Substitutions in a nanobody against a YbhB/YbcL family protein

The surface this nanobody covered was made almost entirely of loops, mixing prolines and exposed phenylalanines with charged side chains. It belongs to a YbhB/YbcL family Raf kinase inhibitor-like protein from Actinomycetes. All structures and binding effects here were computed, not measured.

Target: MTPHEPAREGSIRVTGGTGDDCCVQPGVNEGDEIPRRFTCDGIDVSPPLNFTGLPEQTAELAVLVEDPDAPTGTFTHWVMWGIEPDLSGLGEGEAPTGAVQGRNDFGRRAYGGPSPPRGRSHRYVFEVLALSEPLGLAEGASAADLRRATAGKVLASGRLTGRYRRG

Starting nanobody: QVQLVETGGGSVQAGDSLTLSCAASERISSNYILGWYRQVPGKEREPVAALLVSDDRTNYADSVEGRFTISRDNAKNTMYLRMSSLKPEDTAVYYCAAEDISRGYYSELYWGQGTQVTVSS

Predicted structure:
Amino acid sequence: MTPHEPAREGSIRVTGGTGDDCCVQPGVNEGDEIPRRFTCDGIDVSPPLNFTGLPEQTAELAVLVEDPDAPTGTFTHWVMWGIEPDLSGLGEGEAPTGAVQGRNDFGRRAYGGPSPPRGRSHRYVFEVLALSEPLGLAEGASAADLRRATAGKVLASGRLTGRYRRG
Amino acid sequence: QVQLVETGGGSVQAGDSLTLSCAASERISSNYILGWYRQVPGKEREPVAALLVSDDRTNYADSVEGRFTISRDNAKNTMYLRMSSLKPEDTAVYYCAAEDISRGYYSELYWGQGTQVTVSS
């Protein structure tokens, strides 16, 4: 639990990390535009994330990144689980040892950054799930598969929402 | 280079149905999002309906939900917008669109030329 009174049973604080770069590579800030670096218009790497308020009984973490404003409805940009619960975050472009990546809606087992149609700003929701037990989910599973597998196992969750507009 | 051609626009009365067609010059692969957009003069082009080719997932603007249906026919390389219970507010130029999402980094959005739909009260 952070010194601020934000987290309760069932809540995680997710914030954008600044990375380990001394030269101020800004991460994702709640409600703000996602830095171009982490999007289709940059080098398309996953942004750094920080987690606080994980329940002590957490056995595994999962990460989902989704665009709820996509033309097709919610569009999945990143699915990852098998993340060790003693991590306080993820570095830029990091898939921790032992983590398992699912298939995003681009058809890849990776992070795919914001790539909205030009002219409209979309939200991108970075969600972290703290799970009571490890998932036995095969590599390449979908976001829907992940949500089904986590049913009844989520101890806490948290979200960080950024926005992005192409032109 | 995908070229899209809309047909089926025209003038109808409120309550009527109309089906728009959009023929593609090339086979649309599973890594596309297909869509219909509309534009009223002086306003931005707005999304109406979309279909993810890989699993046929669809989504609709709230204003047309339950009245419009997007579909496609792979054999004819054509997508459709079936519009029922048309209202004067549906009057607009309708554009079909195809978005190539195969690379993720580099999405291309292709547009048709547009077809006018006019709904009289």

Numbering is sequential along each chain, without an antibody scheme. Initially, CDR1 and CDR2 met the target's P71 to F75 stretch, CDR2 also reached its D105, and CDR3 touched its D44, F75, F106, P117 and R166. Every substitution is in the nanobody, and the parent is the best design at that point.

The first mutant was L109E, replacing a CDR3 leucine that rested on target P117. Predicted affinity stood above the parent's, so it was kept. The glutamate found no steady partner, but nanobody Y106 settled against target P116 and P117, while Y105 left target D44. The benefit may have come from this rearrangement.

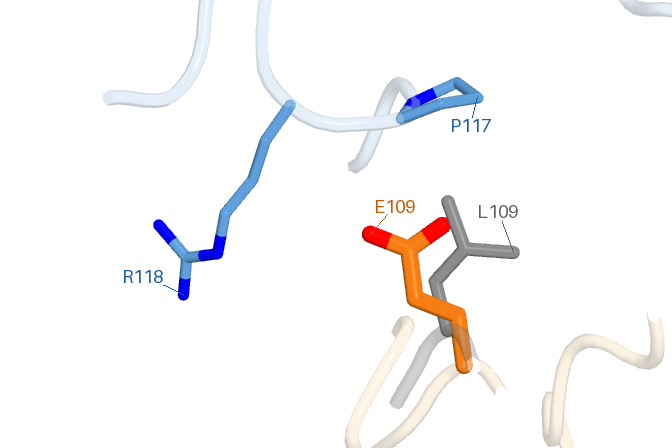
L109E near target P117 and R118, with the old side chain gray, the new one orange and the target blue. Each close-up shows one of several predicted models, with close polar atoms joined by dashes; the description keeps to bonds found in a majority of the models.

R57S shortened a CDR2 arginine that formed a salt bridge with target D105. My guess from the modelling was that it greatly weakened binding. No reliable complex emerged, plausibly because serine has neither the reach nor the charge to pair with that aspartate.

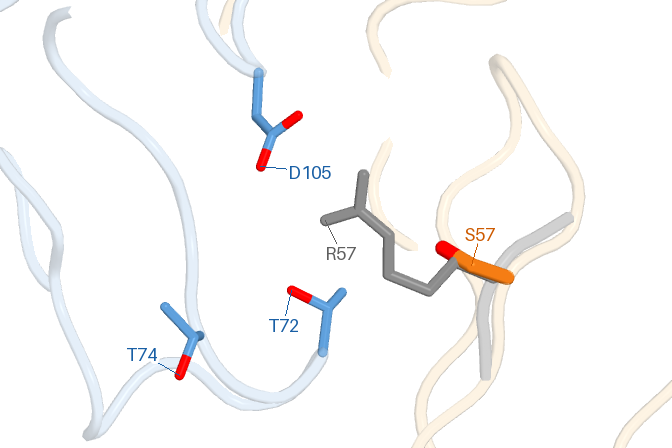
R57S overlaid on the parent's pose, with target T72, T74 and D105.

N59L changed a CDR2 asparagine that hydrogen-bonded to the target's P71 backbone and lay against T72 and G73. It was likely to be very detrimental to binding. The nanobody could not be placed with confidence. Leucine is similar in size but cannot make that hydrogen bond.

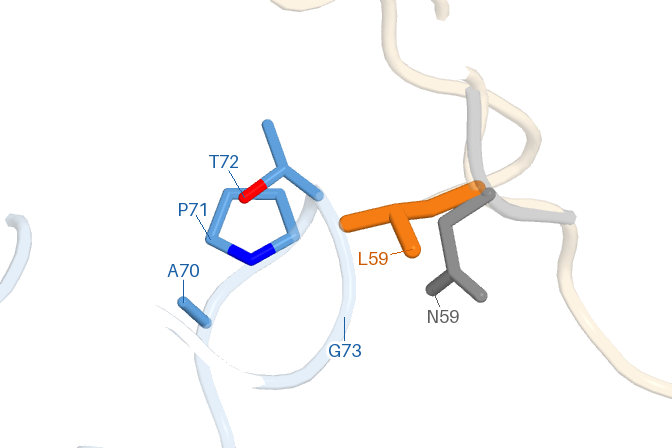
N59L overlaid on the parent's pose, with target A70 to G73.

I33Y put an aromatic ring in place of a CDR1 isoleucine packed against target T72 and F75. Computed affinity fell far below the parent's. With no dependable pose, I can only suspect that the ring was too large for the space.

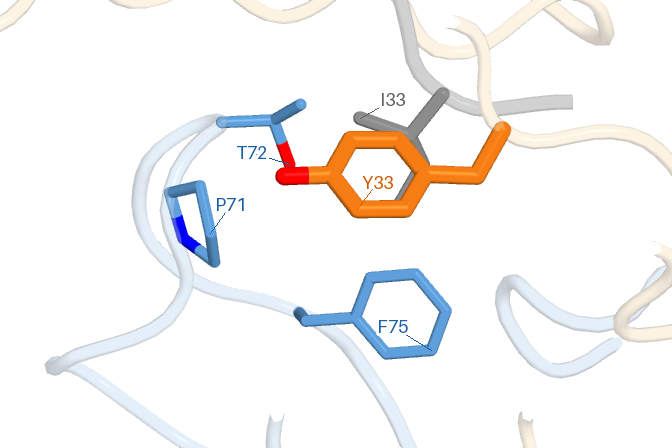
I33Y with target P71, T72 and F75.

N59R returned to the asparagine bonded to the target's P71 backbone. I read the prediction as weaker binding. Arginine bonded to the backbone of target P68 and A70 instead and lay along P71 to G73, while nanobody L52 picked up target T72. These contacts apparently did not replace the short amide's bond.

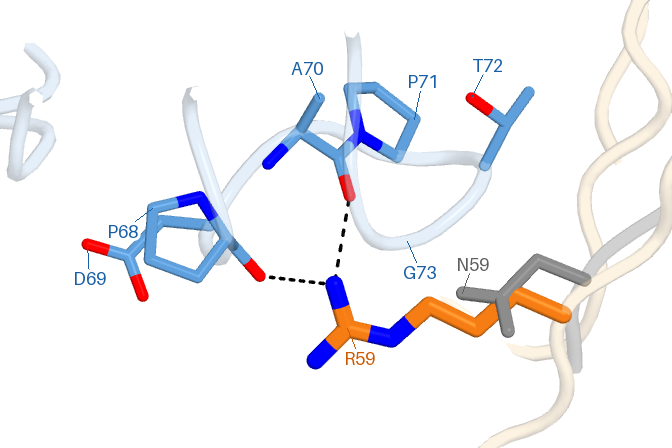
N59R with target P68 to G73.

Y106E replaced the CDR3 tyrosine lying on target P116 and P117. It was likely detrimental to binding. The glutamate held no lasting contact, although nanobody E109 now touched target P117. Aromatic rings pack well on proline, and a carboxylate was probably a poor substitute.

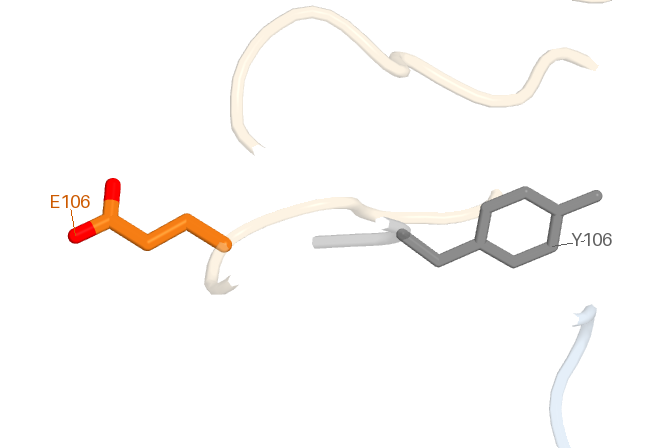
Y106E, with the parent overlaid on the new pose and no target residue close enough to draw.

I101P altered a CDR3 isoleucine that touched target F75 and F106. Modelled affinity stood far below the parent's, and no convincing pose was found. Proline may have distorted the loop while offering less side chain to the two rings.

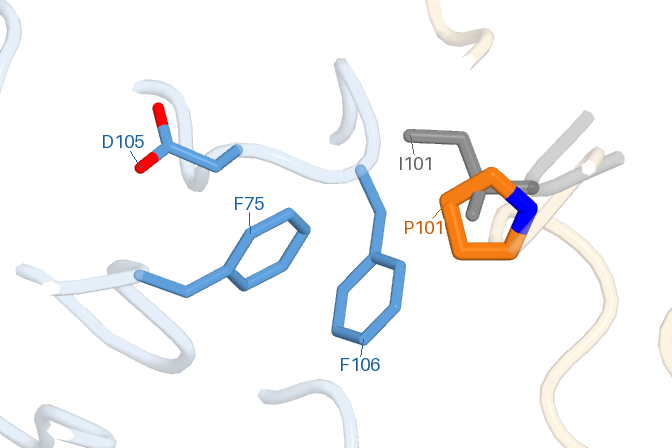
I101P with target F75, D105 and F106.

L52I, R57S and T58A came together in CDR2, where L52 leaned on target D105, R57 paired with it, and T58 grazed target T72. I expected much weaker binding from the result. The complex was unresolved. R57S had done that alone, so little can be said about the other two.

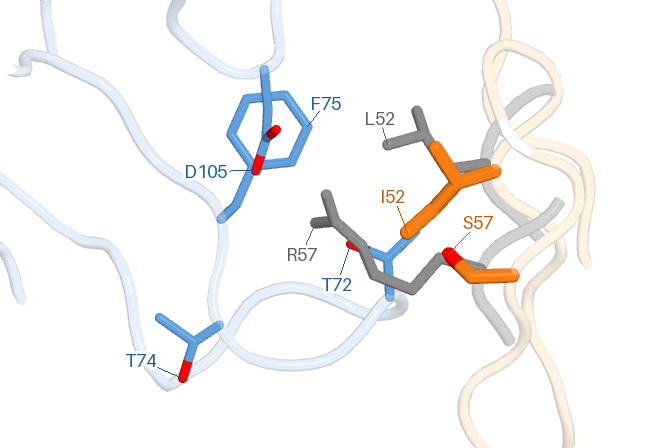
L52I and R57S overlaid on the parent's pose, with target T72, T74, F75 and D105.

S54L enlarged a CDR2 serine that had no regular contact with the target. It was likely beneficial for binding and joined L109E in the parent. Leucine packed against target D105, presumably covering surface that serine was too short to reach.

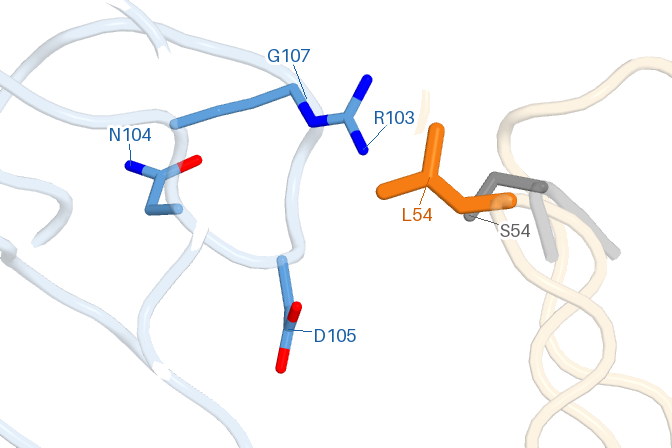
S54L with target R103, N104, D105 and G107.

S107Y changed a CDR3 serine that had originally bonded to target R166 but by now had no steady partner. Predicted affinity was about level with the parent's, and the serine stayed. Tyrosine did not engage the target either, which would explain the indifference.

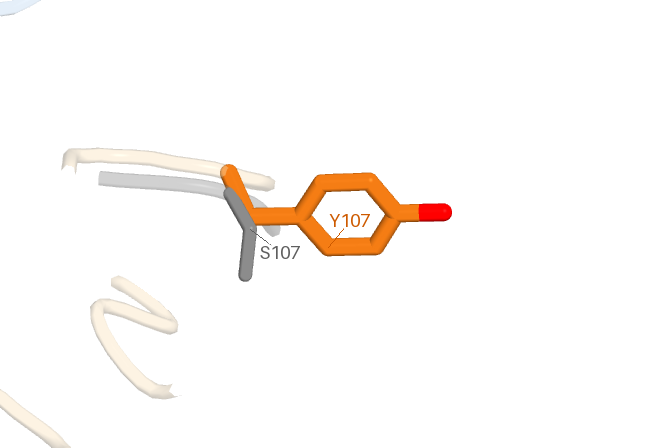
S107Y, with no target residue close enough to draw.

L52Q, R57S and Y106F were combined next. L52 touched target T72 and D105, and R57 bonded to the target's T74 backbone as well as D105. Y106 lay on target S115 and P117, with a backbone hydrogen bond to R166. My guess from the model was a large loss of binding. No trustworthy pose remained, and R57S again could have accounted for that.

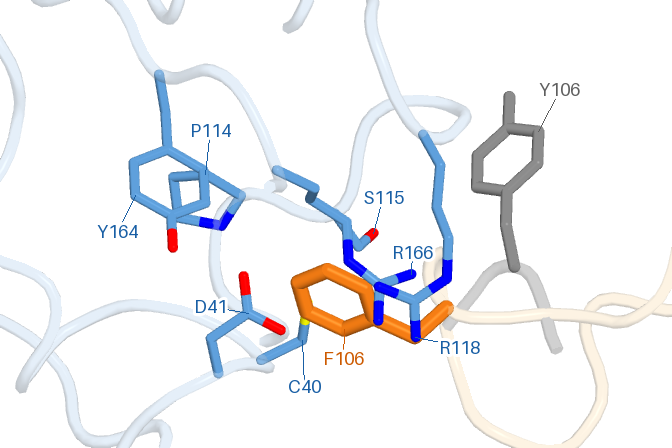
Y106F overlaid on the parent's pose, with target residues including S115, R118 and R166.

I101L swapped the isoleucine on target F75 and F106 for its isomer. It was likely neutral for binding and was set aside. Leucine kept both contacts, though nanobody Y106 lost target P117 and its bond to R166. Either branched hydrocarbon seemed to suit these rings.

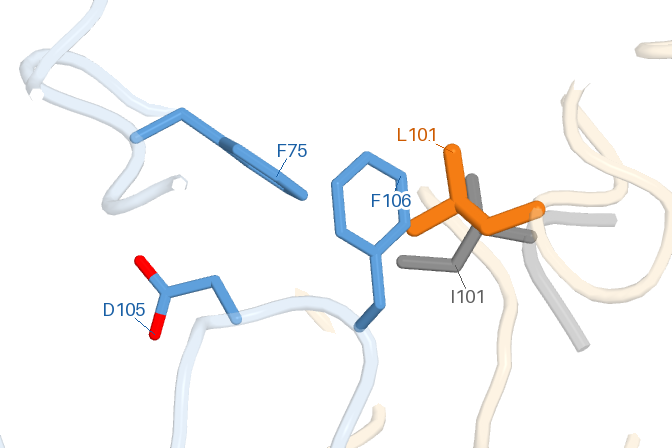
I101L with target F75, D105 and F106.

I33R, L51M and G104Y changed one residue in each CDR. I33 sat on target T72 and F75, L51 brushed T72, and G104 only skimmed target F106 and R108. Computed affinity dropped far below the parent's, with no credible pose. A long, charged residue at 33 is a reasonable suspect after I33Y, but none of the three was tested alone.

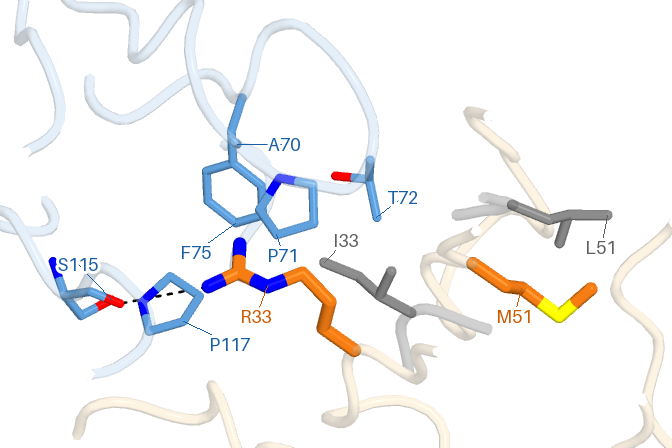
I33R and L51M with target residues including P71, T72 and F75.

Another mutant joined N31I, I101L and S107Y. N31 in CDR1 scarcely reached target F106, I101 touched target F75 and F106, and S107 had no stable contact. The prediction suggested to me stronger binding, and all three were carried forward. The pose shifted, and Y107 now packed on target C40, F106 and S115 and hydrogen-bonded to D44. L101 kept only target F106, while I31 held no contact. Nanobody Y32 gained both target phenylalanines and L52 gained F75, whereas Y105 left target C40 and Y106 left P117. Nanobody D55 also ceased to sit near the like-charged target D105. Since I101L and S107Y had each looked neutral, the gain may have needed N31I or the combination.

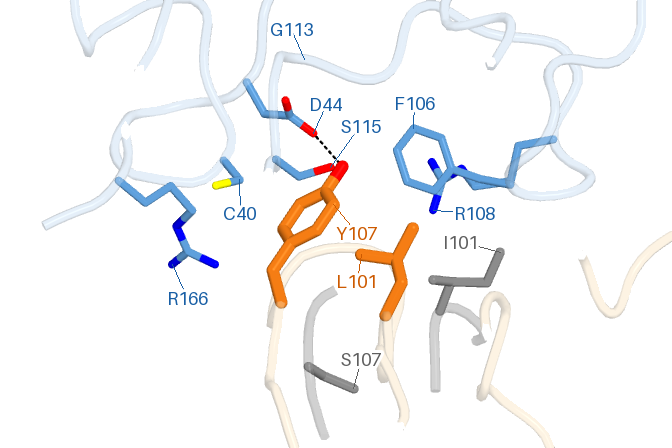
S107Y and I101L with target residues including C40, D44, F106 and S115.

R57V, G104D and Y107E followed. R57 held target T74 and D105, the G104 backbone bonded to target R108, and Y107 contacted target C40, D44, F106 and S115. The set was likely very detrimental to binding. No pose was convincing. Losing the salt bridge or bringing an acid near target D44 could have contributed, but the effects cannot be separated.

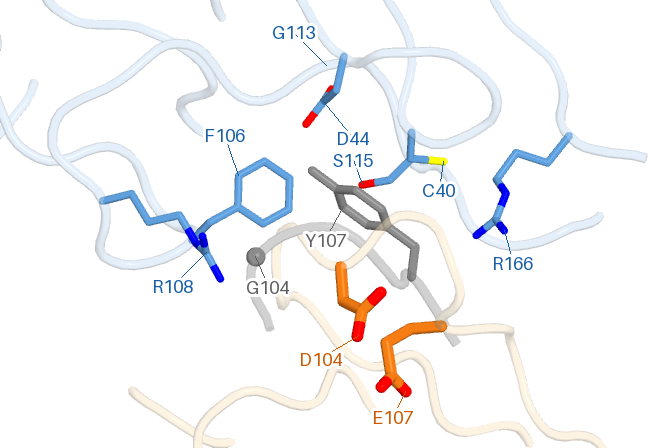
Y107E and G104D with target residues including D44, F106 and R108.

A50L, L54M and E99Q were also made together. A50 in CDR2 sat against target P71 and T72, L54 against target R103, D105 and G107, and E99 in CDR3 just reached target P71, S115 and P117. Predicted affinity stood far below the parent's, and the placement was unreliable. Crowding at position 50 is one possibility, though it was never isolated.

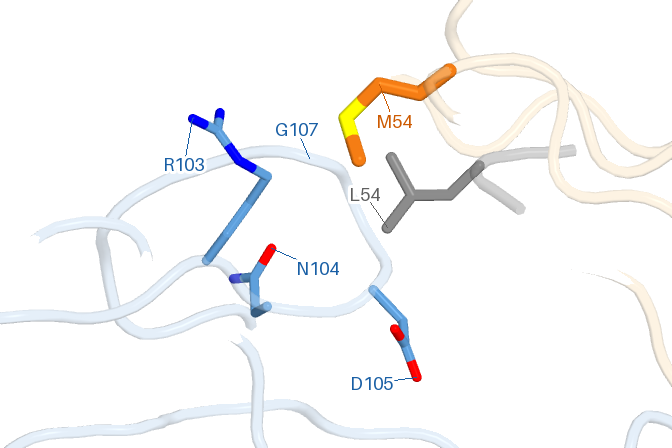
L54M with target R103, N104, D105 and G107.

N59Q added one methylene to the asparagine bonded to the target's P71 backbone. My guess, given the model, was much weaker binding. Glutamine still touched target T72 and G73 but lost the hydrogen bond, and the pose moved. L101 regained target F75 as Y32 and L52 lost it, and G104 lost its bond to target R108. The amide's exact reach seemed to matter.

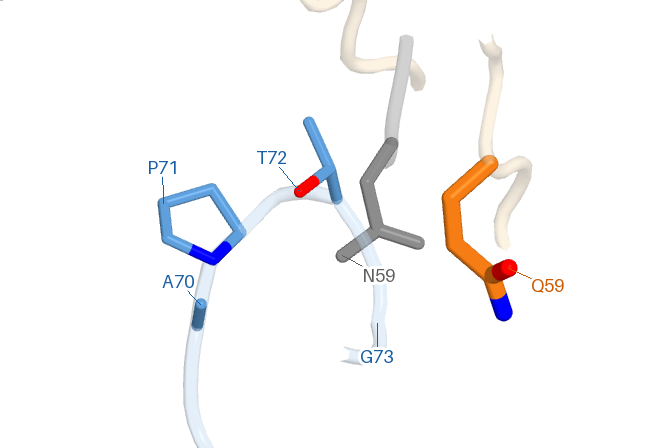
N59Q with target A70 to G73.

The best design overall carried N31I, S54L, I101L, S107Y and L109E, and was predicted to bind far better than the start. In its confidently modelled interface, E109 formed a salt bridge with target R118 and a hydrogen bond to that residue's backbone.

Final nanobody: QVQLVETGGGSVQAGDSLTLSCAASERISSIYILGWYRQVPGKEREPVAALLVLDDRTNYADSVEGRFTISRDNAKNTMYLRMSSLKPEDTAVYYCAAEDLSRGYYYEEYWGQGTQVTVSS

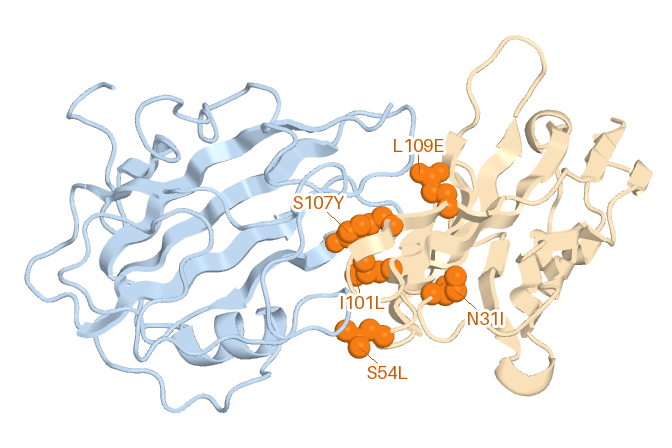
The final complex, with the target pale blue, the nanobody pale orange and the changed side chains as orange spheres.

For this target, the predictions favored asparagine at nanobody position 59 for the target's P71 backbone, and arginine at 57 for its D105 and T74 backbone. They favored hydrophobic cover over target T72, F75 and F106, supplied by Y32, I33, A50, L52 and leucine or isoleucine at 101, with L54 beside target D105. In CDR3 they favored glutamate at 109 near target R118, and tyrosine at 107 near target D44, though the latter only alongside N31I and I101L. They argued against removing R57, changing the length or polarity of N59, and placing bulk at 33, proline at 101 or glutamate at 106.